# A nanobody against a PHP domain-containing protein

A tyrosine projected from a helix of the target, a PHP domain-containing protein from Bacillota, into a cluster of aromatic side chains on the starting nanobody. All structures here were predicted, and the binding outcomes were computed from them rather than measured.

Target sequence: MKIDFHTHGKLAKKLPFSKEYTDLLFQKARKKGLDAICLTEHFNTLSFRDMYNYIYNEYEHVGDGCQTKDGLFIFFGMEVDIAEGGHTLVIGRYQDIISLNCLLDDYKQKGCFLPFDRLCELVKSYDVLFGGAHPFRQGSHIPELSLEQLNQFDFFDLNGKDLSCNQQQTEMQVSSLATYCHKPVVAGSDTHQATQYGCVMTCFENNMTTLNDLKNEIKNQKYTITIADSLTIQVEDATIQKRLLKEVYKLGGNYVALLD

Starting nanobody: QLQLQESGPGLVKPSETLSLTCTVSGGSDGLRGFFWSWIRQPPGKGLEWIGHIFNAGYPFYNPSLENRVTISVDTSKNQFSLKLSSVTAADTAVYYCARIGFTYHSGEYFDYRGQGTLVTVSS

Numbering is sequential along each chain. The tyrosine, target Y180, met binder F35 in CDR1 and F54 and F60 in CDR2. Nearby, binder R32 reached toward target F136, S140 and E144, while CDR3 lay against target M172, S176 and T179. Each variant was made from the best design so far, called the template, and compared with it.

## CDR1 and CDR3 along the helix

The combination of F34L, F102W and F110I gave much lower predicted affinity. In the template, binder F34 had rested on target M172 and Q173, binder F102 on S176 and T179, and binder F110 on Q168 and M172. The variant could not be placed reliably. Reshaping all these aromatic positions may have spoiled the fit, but no single mutation could be blamed.

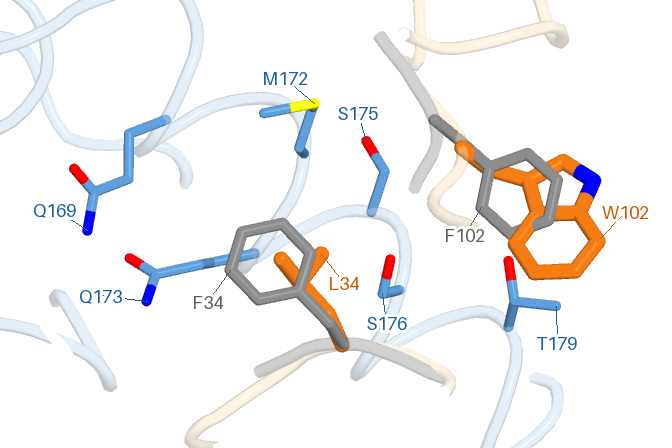
F102W and F34L are shown near target M172, Q173, S176 and T179, with old side chains gray, new ones orange and target residues blue. Here and below, any dashes link polar atoms that lie close in one sampled model; the discussion ignores those that don't recur across predictions.

With R32S, G33L and Y104N, the nanobody was expected to be a far weaker binder. Binder R32 had formed a salt bridge with target E144 and a hydrogen bond to the S140 backbone. Binder G33 had grazed the surface, and Y104 had leaned on target I225. No dependable complex emerged, leaving both lost contacts and crowding as possible causes.

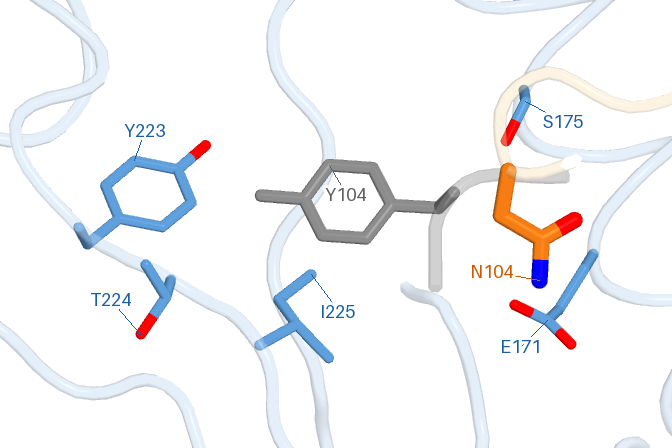
Y104N is shown near target E171, S175 and I225, with the variant overlaid on the template's pose.

Y58H with Y104F improved predicted binding, and this variant became the template. Without its hydroxyl, the ring at binder position 104 kept target I225 and also reached L158, E171 and V185, a largely nonpolar patch that plausibly suited phenylalanine. Binder position 58 lost its backbone hydrogen bond to target Y180. The contacts pointed toward Y104F, although it was not tested alone.

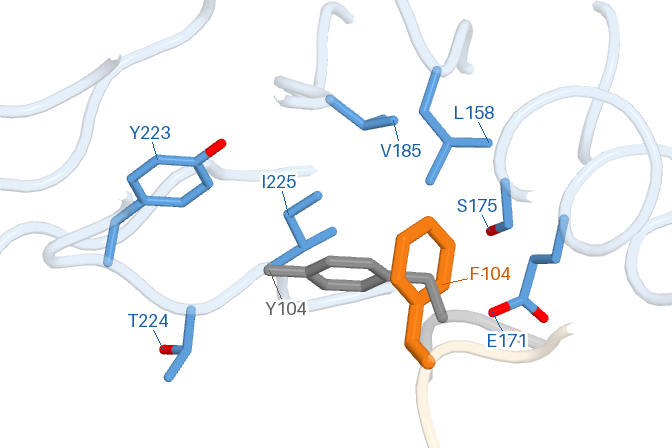
Y104F is shown with target L158, E171, V185 and I225.

Predicted affinity fell sharply with G33Y, I100V and G101Y. The original residues had only brushed the target, around M172 and S176, and the variant had no trustworthy binding orientation. Glycine fits tight spaces and permits unusual backbone angles, so a tyrosine may have crowded the interface or distorted a loop.

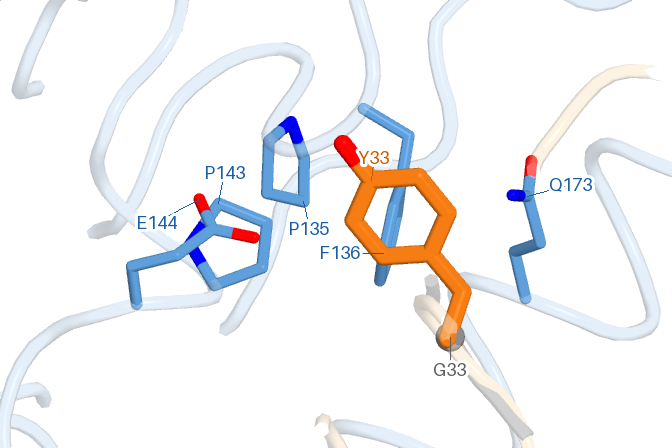
G33Y is shown near target F136, P143, E144 and Q173, with the variant overlaid on the template's pose.

A variant carrying D29S, F34L and F60Y had greatly reduced predicted binding. Binder L34 still touched target M172 but no longer Q173, and the hydrogen bond from binder position 29 moved from Q173 to Q169. Binder D111 also lost contact with M172. Weaker coverage of this helix probably mattered, even though binder Y60 stayed on target Y180 and binder N55 gained a hydrogen bond to E144.

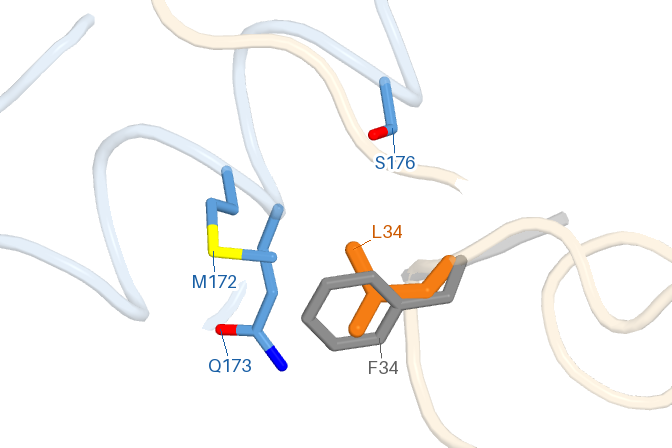
F34L is shown beside target M172, Q173 and S176.

F60D and F102Y left predicted binding about the same, and the template was retained. Binder D60 gave up the phenylalanine's contact with target Y180, while Y102 covered target S175, S176 and T179 just as F102 had. The ring at position 60 therefore seemed dispensable, unless the mutations offset each other.

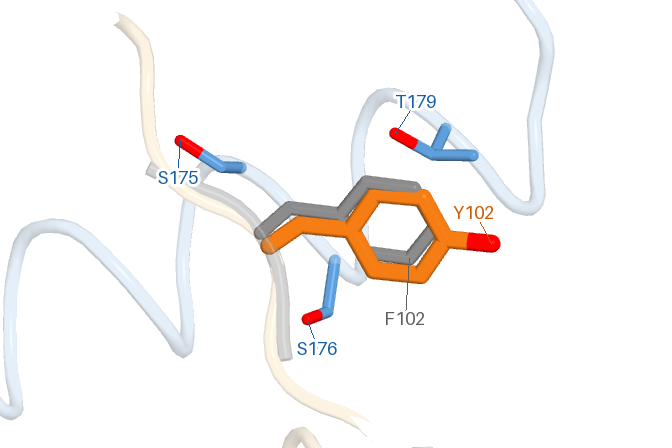
F102Y is shown beside target S175, S176 and T179.

Pairing F34T with H105Y made predicted affinity much lower. Like leucine before it, threonine at binder position 34 kept target M172 but lost Q173, and binder D111 again left M172. Binder position 105 merely exchanged a glancing contact with target E171 for one with I225. The repeated pattern suggested that a broad ring was needed to span M172 and Q173.

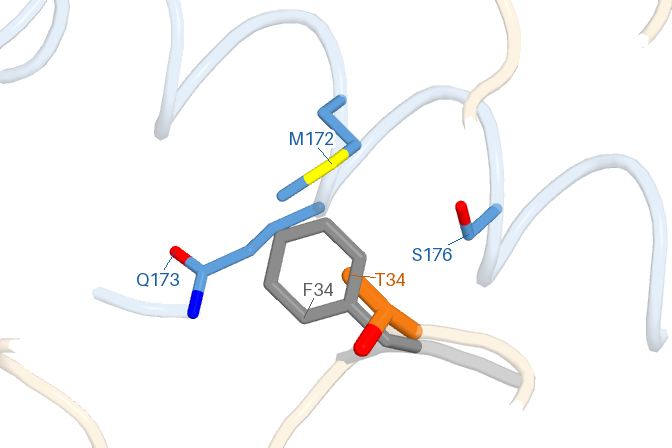
F34T is shown with target M172, Q173 and S176.

## CDR2 and the surface around target E144

G57V and F102Y yielded higher predicted affinity, and both entered the template. Binder G57 had grazed target Y180, whereas valine offered a side chain that rested against E144. Binder Y102 added a hydrogen bond to target S176 through its backbone, not its new hydroxyl. Elsewhere, binder R32 engaged target F136 and binder N55 settled against P143, while binder F60 left Y180. The earlier neutral variant with F102Y hinted at a role for valine, without isolating it.

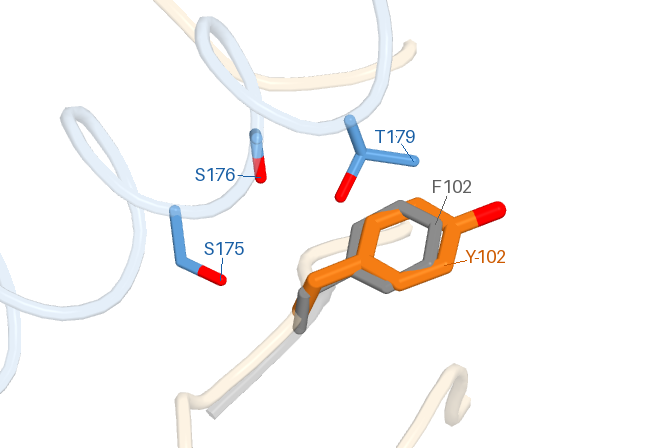
F102Y is shown against target S175, S176 and T179.

Together, R32L, F60D and S106G reduced predicted binding severely. Leucine preserved the backbone hydrogen bond from binder position 32 to target Q173, but could not replace arginine's side-chain bonds to the backbone of F136 and S140. Binder N55 also lost its bond to target E144. Binder positions 60 and 106 had no lasting contacts before or after, making R32L the likeliest cause.

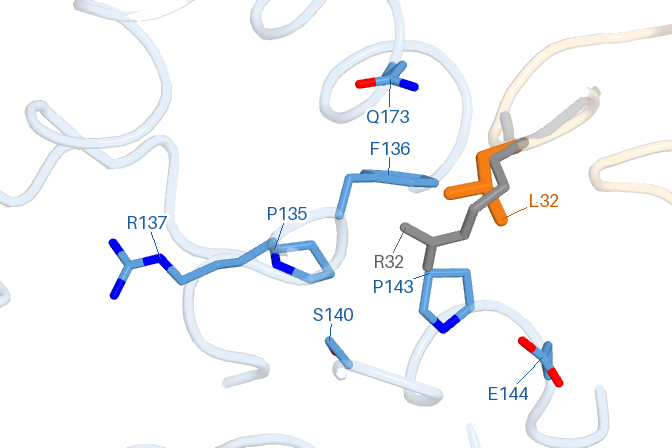
R32L is shown among target F136, S140, E144 and Q173.

The variant combining R32L and G101Y was expected to be a much weaker binder. Binder Y101 lay against target M172, which glycine had scarcely reached, but L32 retained only a faint contact with target Q173. The bond between binder N55 and target E144 disappeared again. Extra contact on the helix apparently could not repay the loss of this polar network.

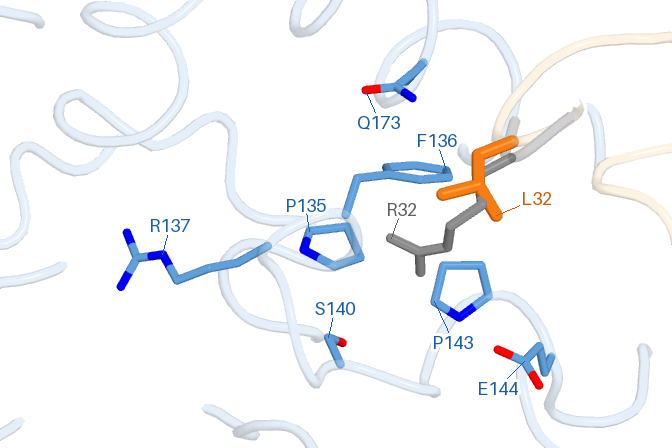
R32L is shown near target F136, S140, P143 and Q173.

For R32S with G101E, predicted affinity was far lower, and no reliable arrangement of the complex was found. Serine was probably too short to bridge to the target backbone at F136 and S140, and glutamate may have placed a charge beside the target's nonpolar M172.

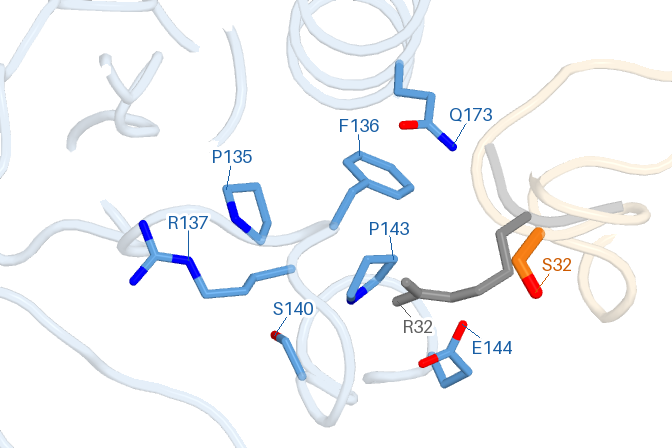
R32S is shown near target F136, S140 and E144, with the variant overlaid on the template's pose.

## The helix face and its margins

Predicted binding was essentially unchanged by F60D and E108K, so neither was kept. Binder F60 had no persistent target contact in this template, and aspartate only skimmed target Y180. Binder position 108 made no steady contact with either charge, consistent with the lack of effect.

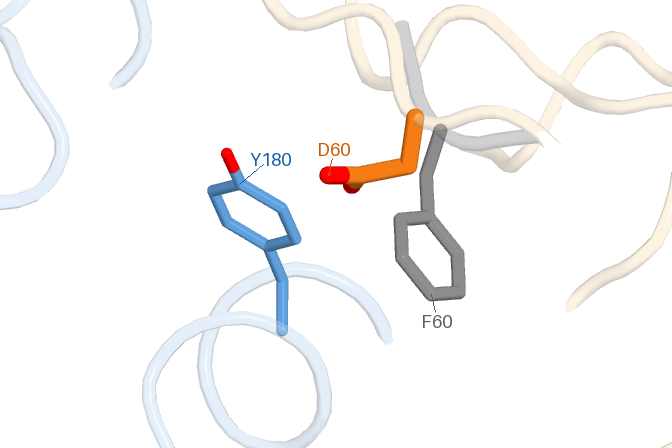
F60D is shown beside target Y180.

A56L, G101Y and G107E produced what was expected to be a stronger binder, which became the template. Of the new side chains, only binder Y101 met the target, lying on M172; aromatic rings often pair favorably with methionine. Binder Y102 gained a backbone hydrogen bond to target S175, although binder S28, D29 and R32 lost bonds to target Q169, Q173 and F136, respectively. The earlier losses involving G101Y thus may have come from its companion mutations.

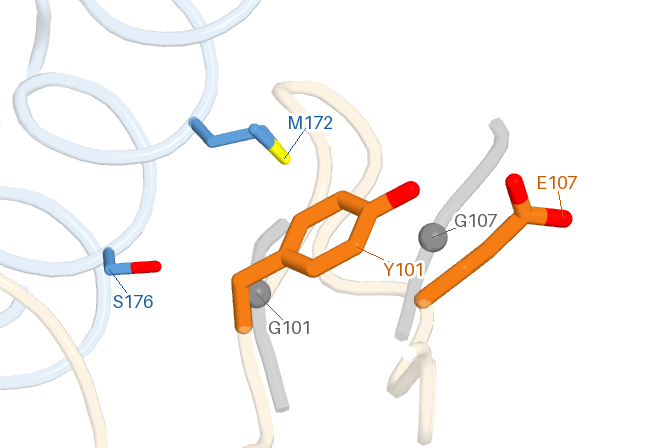
G101Y and G107E are shown with target M172 and S176.

Introducing R32L and S106G lowered predicted affinity steeply. Binder L32 still touched target F136 and kept its backbone bond to Q173, but the S140 hydrogen bond and E144 salt bridge vanished, as did binder N55's bond to E144. Binder position 106 grazed target T179 either way. Nonpolar contact alone seemed a poor substitute for arginine's charged, hydrogen-bonding tip.

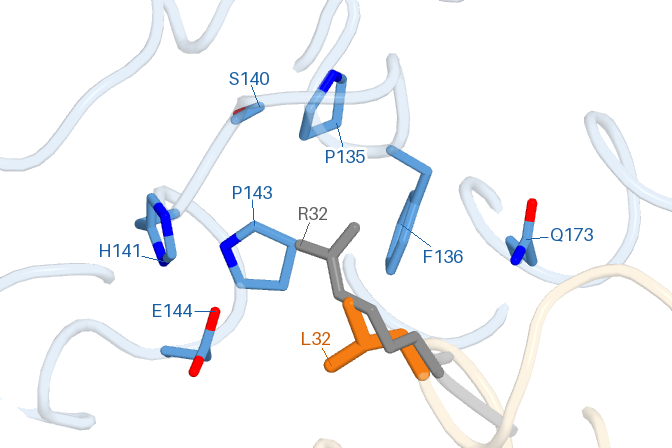
R32L is shown with target F136, S140, E144 and Q173.

With F60D, S106G and F110I, predicted binding improved, and all were carried forward. Binder D60 now lay against target Y180 and formed a hydrogen bond with it, where F60 had made no stable contact. Neither G106 nor I110 of the binder engaged the target steadily. A carboxylate is a good partner for a tyrosine hydroxyl, but earlier F60D variants had lacked this bond, so any benefit probably depended on the surrounding sequence.

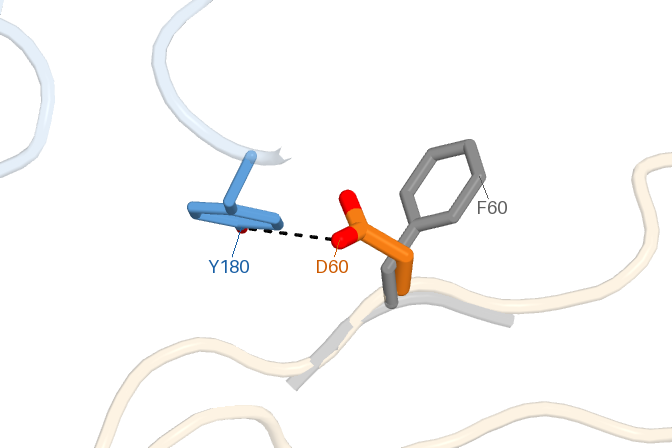
F60D is shown next to target Y180.

## The whole interface

The best design carried A56L, G57V, Y58H, F60D, G101Y, F102Y, Y104F, S106G, G107E and F110I. Its predicted binding was far better than that of the starting nanobody, and its interface was modelled with confidence.

Final sequence: QLQLQESGPGLVKPSETLSLTCTVSGGSDGLRGFFWSWIRQPPGKGLEWIGHIFNLVHPDYNPSLENRVTISVDTSKNQFSLKLSSVTAADTAVYYCARIYYTFHGEEYIDYRGQGTLVTVSS

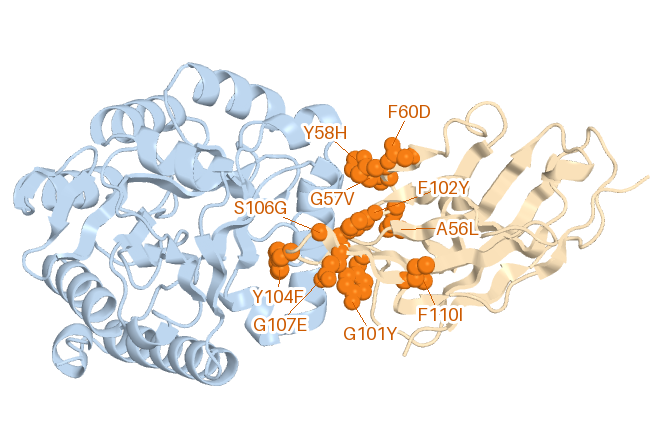
The final complex is shown with the target pale blue, the binder pale orange and side chains that differ from the start as orange spheres.

The predictions favored arginine at binder position 32, where it could lie on target F136, bond to the S140 backbone and pair with E144. Binder N55, V57 and H58 covered the adjoining target stretch from P143 to S146, with N55 and H58 supplying hydrogen bonds.

Along the helix, the favored binder side chains were aromatic: F34 across target M172 and Q173, Y101 on M172, and Y102 on T179. Binder F35 and F54, never varied, flanked target S176 and Y180. A nonpolar ring at binder position 104 suited the target's L158 and V185 patch, while aspartate at 60 could bond to Y180 in some settings.

The predictions argued against replacing R32 with leucine or serine, shrinking F34, or adding bulk at G33. Every variant with such a change had much lower predicted affinity, although each also carried other mutations. The gains came from changes in CDR2 and CDR3 that left this short stretch of CDR1 intact.